# Shaping a minibinder interface on an SHSP domain

The target was an SHSP domain-containing protein from Ericales: MENQDKPVVVLTGTAKEGKAGLPLGTVDIGRSENAYLFRVGLPGVRRNARDLKCDIHADGRVHIEGVAGDARIVKDKSAYDMKVKQLCPSGPFTITFGLPGPVDPRLSFFNFRGDGVLEVVVLSKSP

The starting design was a 77-residue minibinder: SSFNFEDSLKQQLENLKEVDYDQFSKSEIKEVVKIIKDHLEFFYEYFAKNGASEEQRSILKEMEKIAEDLIEKYLNQ

In silico complex, binder last:
Amino acid sequence: MENQDKPVVVLTGTAKEGKAGLPLGTVDIGRSENAYLFRVGLPGVRRNARDLKCDIHADGRVHIEGVAGDARIVKDKSAYDMKVKQLCPSGPFTITFGLPGPVDPRLSFFNFRGDGVLEVVVLSKSP
Amino acid sequence: SSFNFEDSLKQQLENLKEVDYDQFSKSEIKEVVKIIKDHLEFFYEYFAKNGASEEQRSILKEMEKIAEDLIEKYLNQ
């Protein structure tokens, strides 16, 4: 048998696109009569993370920062040569966006879903 | 300000207690009550599966009381 050639990684289907998973920092924004709903994808962020911050400003600006944790069971780069890296990198992140109008930040309600989505409802204010 | 997700529940309660609801319309009060109730429903289900500390149970009871008081004061009639 000849010497083994270096294996080639082949990506097919949704893996080839790299868009099937929850990307870090994707945002949904919705509105009711008196509130905004927003959802933020935070893969790799634990529900009990003490470094996650979500600041909602009265003018509607939203600032989210935190650290995406390294939840790998198999650790240490020296053990494995990574051939494909499509997942969001671990480490600090910042996500900023604006809601369509002003809000009352005191009336904000936070839920961190089991699927890694931060979901927030905040009361809107008419100017 | 930093938060742990479960610790944010205490901050949310404190914020609700500081609001002067006399400045809000009935429509806005209705929406606050609905949001509180939806939030409580989520946490009751979450804690039924995962358990709750005594502090967490107390916070939910206080939020429930706030919603009930808002209904009585602003939405009765």
């Amino acid at each position: 048998m000849e010497n083994q050639d270096k294996p080639v990684v082949v990506l097919t289907g949704t893996a080839k696109e790299g868009k099937a998973g929850l990307p870090l920092g994707t945002v949904d924004i919705g509105r009711s009569e008196n509130a905004y709903l927003f959802r933020v994808g935070l893969p790799g962020v634990r529900r009990n993370a003490r470094d996650l911050k979500c600041d909602i400003h009265a003018d509607g600006r939203v600032h989210i920062e935190g650290v995406a944790g390294d939840a790998r069971i198999v650790k240490d780069k020296s053990a494995y040569d990574m051939k494909v890296k499509q997942l969001c990198p671990s480490g600090p992140f910042t996500i900023t966006f604006g809601l369509p109008g002003p809000v009352d930040p005191r009336l904000s309600f936070f839920n961190f879903r089991g699927d890694g989505v931060l979901e927030v409802v905040v009361l809107s204010k008419s100017p | 300000s930093s938060f742990n997700f479960e610790d944010s529940l205490k901050q949310q309660l404190e914020n609700l207690k500081e609001v002067d609801y006399d400045q809000f319309s009935k429509s806005e009060i209705k929406e606050v009550v609905k949001i509180i109730k939806d939030h409580l429903e989520f946490f009751y289900e979450y804690f039924a599966k995962n358990g709750a500390s005594e502090e967490q149970r107390s916070i939910l009871k206080e939020m429930e009381k706030i919603a009930e008081d808002l209904i009585e004061k602003y939405l009765n009639q």

The site centred on the target strand carrying Phe109, Phe110 and Asn111, flanked by loops bearing Asn34, Arg47 and Arg106. The interfaces described here were generated by modelling, and all effects on binding were computed rather than measured. Each candidate was made from, and compared with, the best design so far, called the working design. Below, residues belong to the binder unless assigned to the target.

## The second helix and its surroundings

The first candidate changed Ser27 to Gln, replacing a hydrogen-bond partner of target Glu33 and Asn34. Predicted affinity decreased. Glutamine only grazed those residues, and Glu31 also lost its hydrogen bonds to target Asn34, suggesting that the shorter serine fitted this loop better.

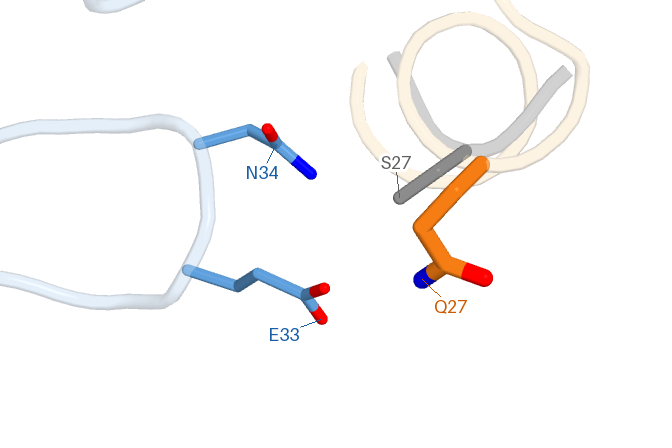
Ser27 to Gln, with the old side chain gray, the new one orange, and target Glu33 and Asn34 blue. Each close-up shows one of several predicted models, with close polar atoms joined by dashes; the discussion ignores those that don't recur across predictions.

Three swaps came next: Ser2 to Val, His39 to Gln and Phe42 to Tyr. Ser2 had brushed target Lys53. His39 had rested on target Phe109 and Phe110 and hydrogen-bonded to target Asn111, against which the binder's Phe42 packed. Predicted affinity increased greatly, and this became the working design. Gln39 hydrogen-bonded to the backbone of target Phe110, Tyr42 retained the old packing, and Val2 made only light contact. The backbone bond may have helped anchor the helix, but no swap was tested separately.

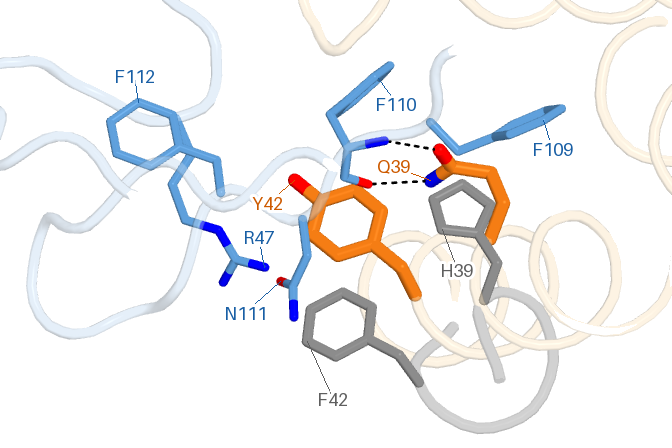
His39 to Gln and Phe42 to Tyr, beside target Phe109, Phe110 and Asn111.

Asn50 to Phe and Gln56 to Glu altered two residues without steady target contacts. The pair increased predicted affinity and was carried forward. Phe50 lay against target Asn48, Glu56 remained unengaged, and Glu6 gained contact with target Arg50. The aromatic ring plausibly extended the interface, although its contribution was not isolated.

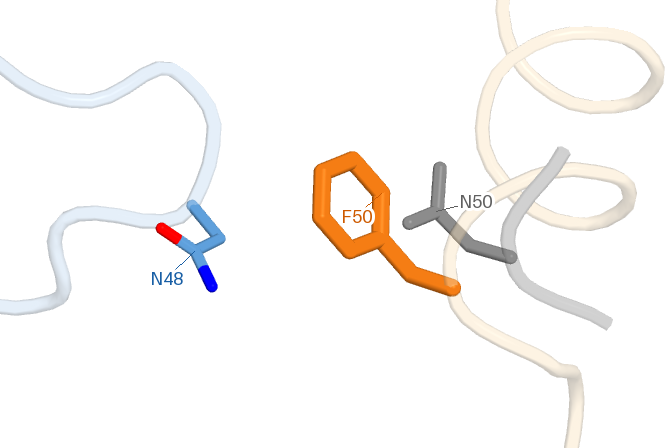
Asn50 to Phe, beside target Asn48.

## The polar rim and the amino terminus

Glu28, lightly touching target Asn34, Leu123 and Ser124, was changed to Lys. Predicted affinity held about steady, and the swap was not kept. Lysine packed against target Asn34 and hydrogen-bonded to the backbone of target Ser124, perhaps merely replacing comparable interactions with water.

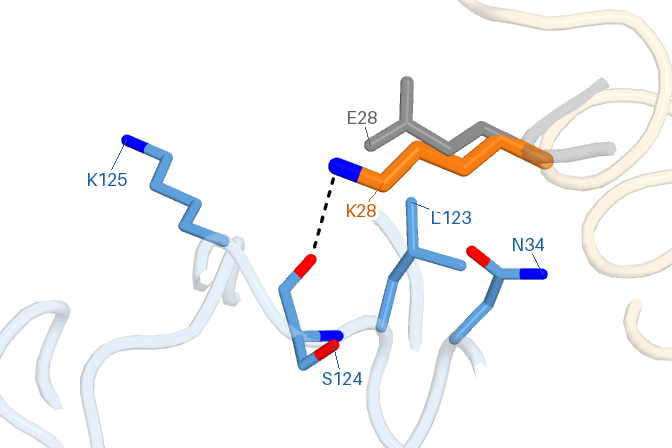
Glu28 to Lys, near target Asn34, Leu123 and Ser124.

Another candidate combined Ser1 to Thr with Glu28 to Asn at that same loosely engaged position. Ser1 had shared a backbone hydrogen bond with target Ile56. There was little change in predicted affinity, so the working design stood. Thr1 added bonds to the backbone of target Asp55 and Pro105, while Asn28 stayed peripheral. Losses elsewhere, including Val32 against target Leu123, may have offset the additions.

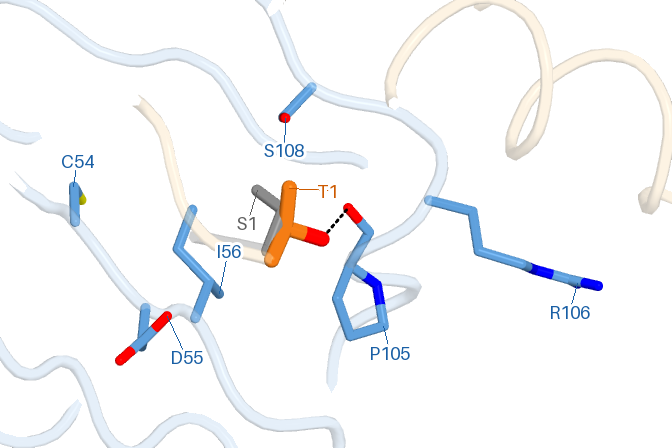
Ser1 to Thr, near target Asp55, Ile56 and Pro105.

Asn4, which skimmed target Arg50 and Leu52, was swapped to Asp alongside Glu28 to Asp. Predicted affinity remained similar, and neither swap was retained. Asp28 hydrogen-bonded to target Asn34, but the backbone of Ser27 lost its bond to that residue, possibly an even trade.

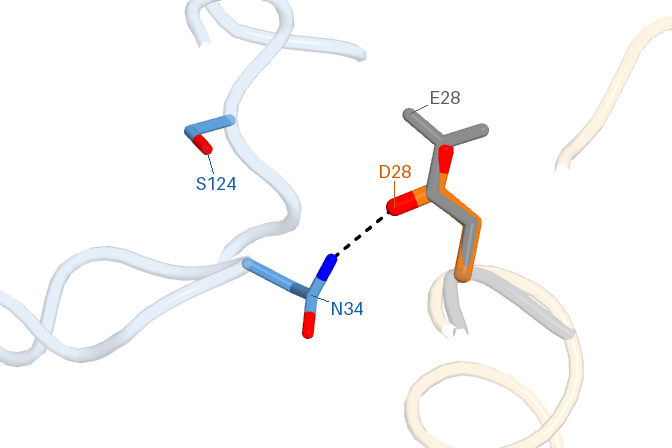
Glu28 to Asp, beside target Asn34 and Ser124.

Gln12 to His was paired with Glu31 to Thr. Gln12 had bonded to the backbone of target Ser108 and touched target Phe110, while Glu31 had lain against target Asn34, Ala35 and Leu123. The pair left predicted affinity essentially unchanged and was set aside. His12 made little contact, for which a hydrogen bond from Thr31 to target Asn34 may have compensated.

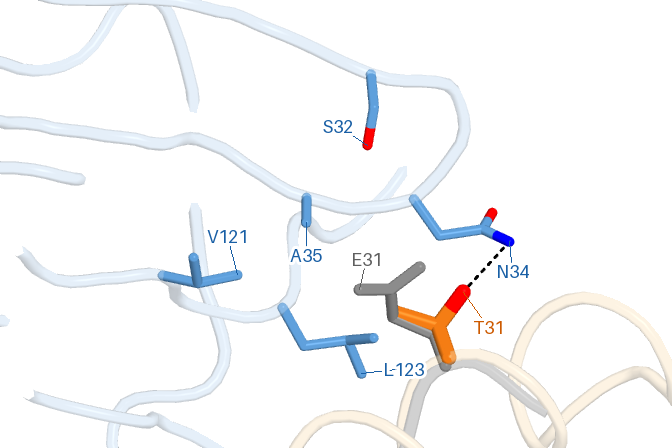
Glu31 to Thr, near target Asn34, Ala35 and Leu123.

## The hydrophobic patch

Phe24 to Leu replaced a loop residue resting on target Leu107 and Leu123. Predicted affinity scarcely moved, and phenylalanine stayed. Leucine only just reached target Leu107, suggesting that the ring's fuller packing was dispensable.

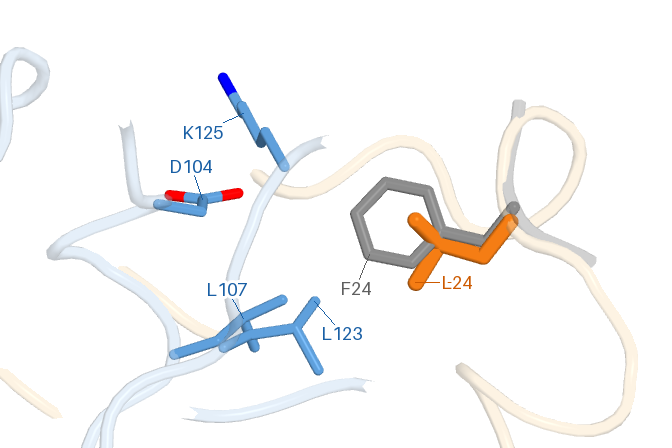
Phe24 to Leu, beside target Leu107 and Leu123.

In the second helix, Ile35 to Leu altered a residue packed against target Leu107, Ser108, Phe109 and Val121. An increase in predicted affinity made this the working design. Leu35 retained only target Phe109 and Val121 as partners, but Leu16 now met target Phe109 and Glu18 met target Arg106. Leucine generally suits helices better than beta-branched isoleucine, and its shape may have let neighbouring side chains settle against the target.

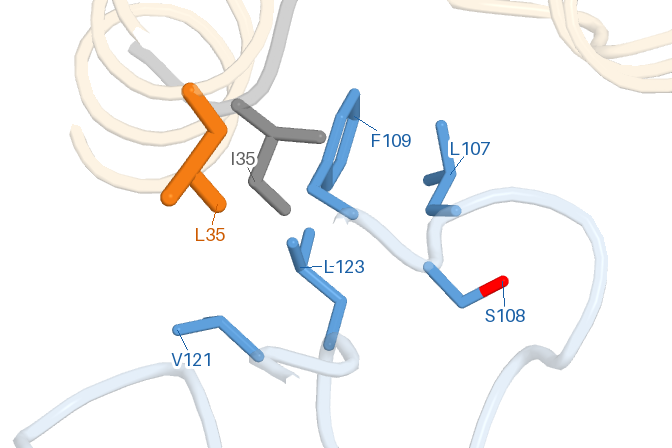
Ile35 to Leu, among target Leu107, Phe109 and Val121.

## The arginine-bearing loops and adjacent strands

Asn4 to Tyr and Asp7 to Asn were tried together. Asn4 had grazed target Arg50, Leu52 and Lys53, whereas Asp7 had no steady partner. This candidate decreased predicted affinity. Tyr4 packed against target Lys53, but Phe3 lost its packing with target Cys54, as did Gln39 and Tyr42 with target Phe110. The bulky ring may have shifted the binder's seating.

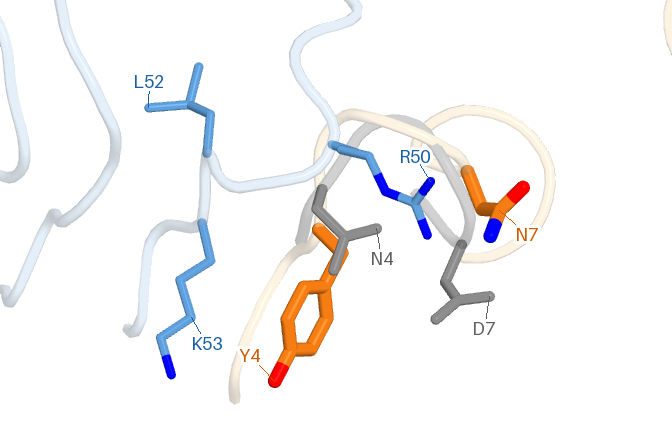
Asn4 to Tyr and Asp7 to Asn, near target Arg50, Leu52 and Lys53.

Asp7 to Asn then accompanied Glu6 to Val, which replaced a salt-bridge partner of target Arg50. Predicted affinity was about the same, and neither was adopted. Val6 leaned on target Asn48, perhaps making up for the bridge, and Asn7 brushed target Arg50. This tolerance of Asn7 pointed to Tyr4 as the likelier liability in the preceding candidate.

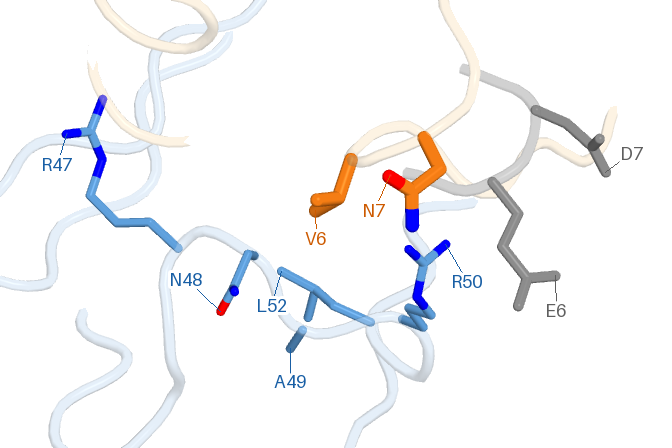
Glu6 to Val and Asp7 to Asn near target Asn48 and Arg50, with the old binder laid onto the new pose.

Glu18, lying against target Arg106, was swapped to Thr. No appreciable change in predicted affinity followed, so glutamate remained. The shorter threonine hardly reached the arginine, implying that this contact contributed little.

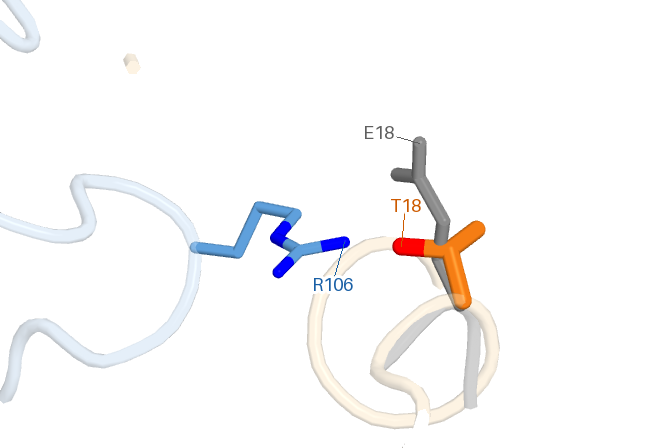
Glu18 to Thr, beside target Arg106.

Glu28 to Met came with Tyr42 to Leu. In the working design, Glu28 packed against target Asn34, and Tyr42 spanned target Phe110, Asn111 and Phe112. Together the swaps decreased predicted affinity. Met28 made only glancing contacts, Leu42 kept only target Asn111, and Glu45 lost its salt bridge to target Arg47. Since position 28 had tolerated other residues, losing the broad ring seemed the likelier cause, though methionine could have contributed.

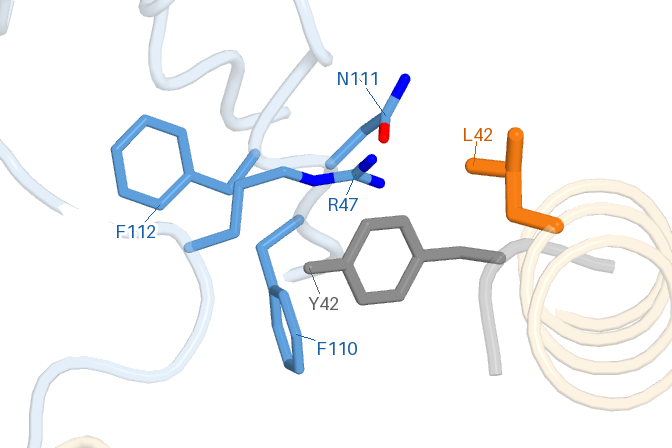
Tyr42 to Leu, near target Arg47, Phe110, Asn111 and Phe112.

Phe3 to Lys changed a strand residue that shared a backbone hydrogen bond with target Cys54 and packed against it and target Phe110. Predicted affinity stayed roughly level, and the swap was not taken up. Lys3 merely skimmed target Leu52 and Lys53. Although Gln39 gained packing with target Phe109, the contacts did not readily explain this tolerance.

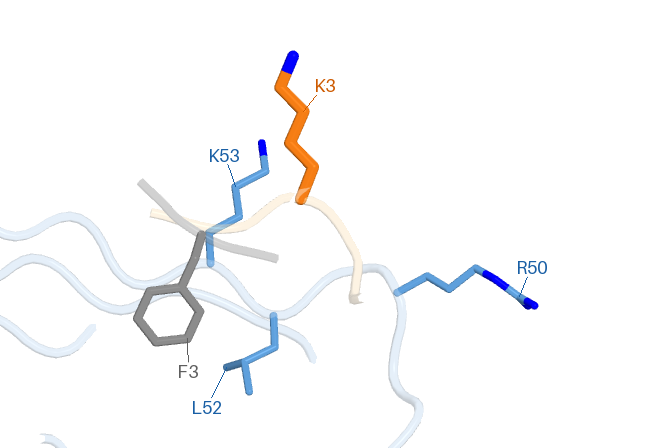
Phe3 to Lys near target Leu52 and Lys53, with the old binder laid onto the new pose.

Glu6 to Val was also tested alone, again replacing the partner of target Arg50. It made no clear difference to predicted affinity, and glutamate was kept. Valine once more met target Asn48, supporting the inference that the salt bridge was replaceable.

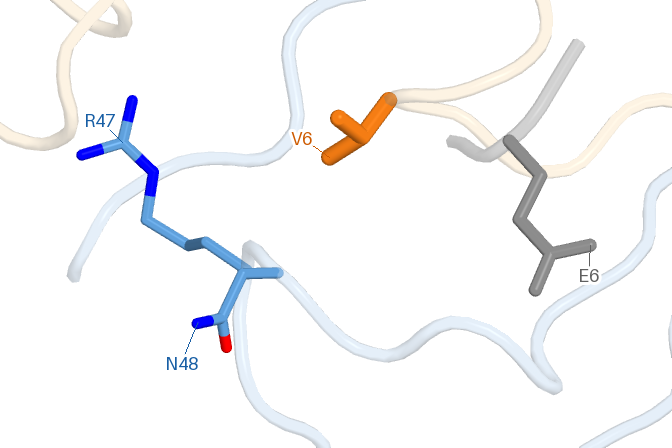
Glu6 to Val near target Arg47 and Asn48, with the old binder laid onto the new pose.

Asn4 to Tyr was combined with Asn15 to Ile and Tyr46 to Leu. Asn4 had made only light contacts, while Asn15 had rested on target Arg106 and Tyr46 on target Asn48. Predicted affinity decreased sharply. Tyr4 met target Lys53, Ile15 turned to target Leu107 and Phe110, and Leu46 had no steady partner. Glu18 and Val19 also lost their packing against target Arg106. Weaker engagement of both target loops may explain the result, which could not be assigned to one swap.

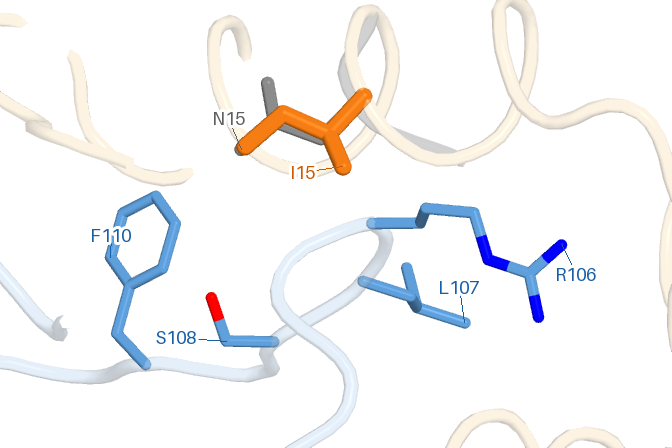
Asn15 to Ile near target Arg106, Leu107 and Phe110, with the old binder laid onto the new pose.

Val19 to Trp was paired with Glu31 to Gly. Val19 had nestled against target Arg106 and Leu107, while Glu31 by now only grazed target Ser32 and Asn34. The decrease in predicted affinity was large. The binder could not be placed reliably, leaving its new contacts unknown. Tryptophan may have been too bulky, glycine may have destabilised the helix, or both.

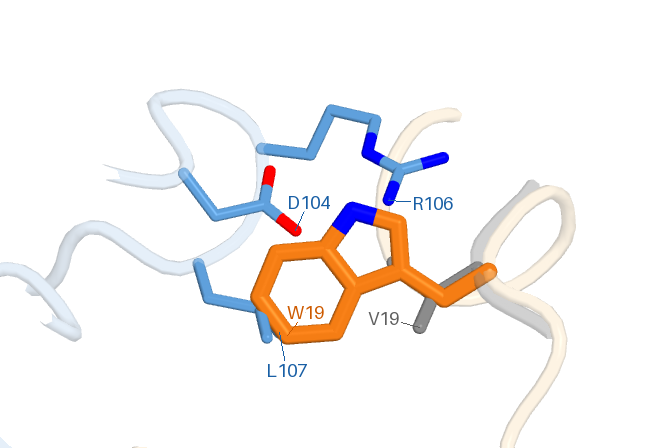
Val19 to Trp near target Asp104, Arg106 and Leu107, with the candidate laid onto the earlier design's pose.

## The interface as a whole

The best design carried Ser2 to Val, Ile35 to Leu, His39 to Gln, Phe42 to Tyr, Asn50 to Phe and Gln56 to Glu. Its interface was modelled with confidence, and its predicted affinity was far above that of the starting design.

Its sequence was: SVFNFEDSLKQQLENLKEVDYDQFSKSEIKEVVKLIKDQLEYFYEYFAKFGASEEERSILKEMEKIAEDLIEKYLNQ

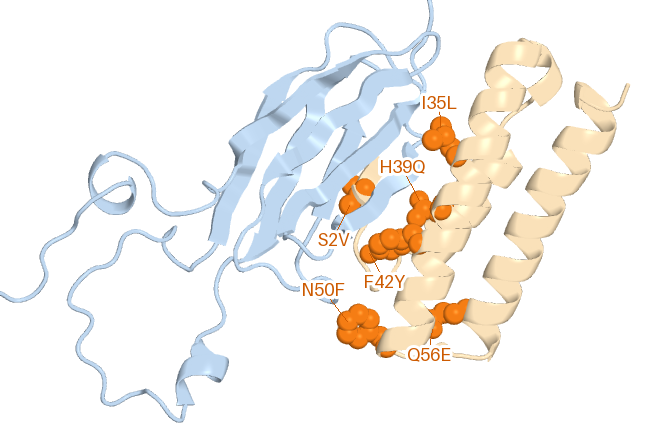
The final complex, with the target pale blue, the binder pale orange, and side chains that differ from the start as orange spheres.

The predictions favoured a hydrophobic centre, with Leu16, Leu35 and Ile36 covering target Phe109 and Val32 against target Leu107 and Leu123. Leucine at position 35 was the only gain traced to a single swap. Alongside it, the favoured combinations placed glutamine at 39, bonding to the backbone of target Phe110, an aromatic ring at 42 across that strand, and rings at 46 and 50 against target Asn48. Compact side chains at 15 and 19 appeared to suit target Arg106, as serine at 27 suited target Glu33 and Asn34.

Positions 3, 6, 18, 24 and 28 tolerated substitution, and extra hydrogen bonds at the rim brought no clear predicted benefit. The predictions disfavoured glutamine at 27. Less certainly, because the swaps came in groups, they also argued against bulky rings at 4 or 19, isoleucine at 15, glycine at 31, and leucine in place of tyrosine at 42 or 46.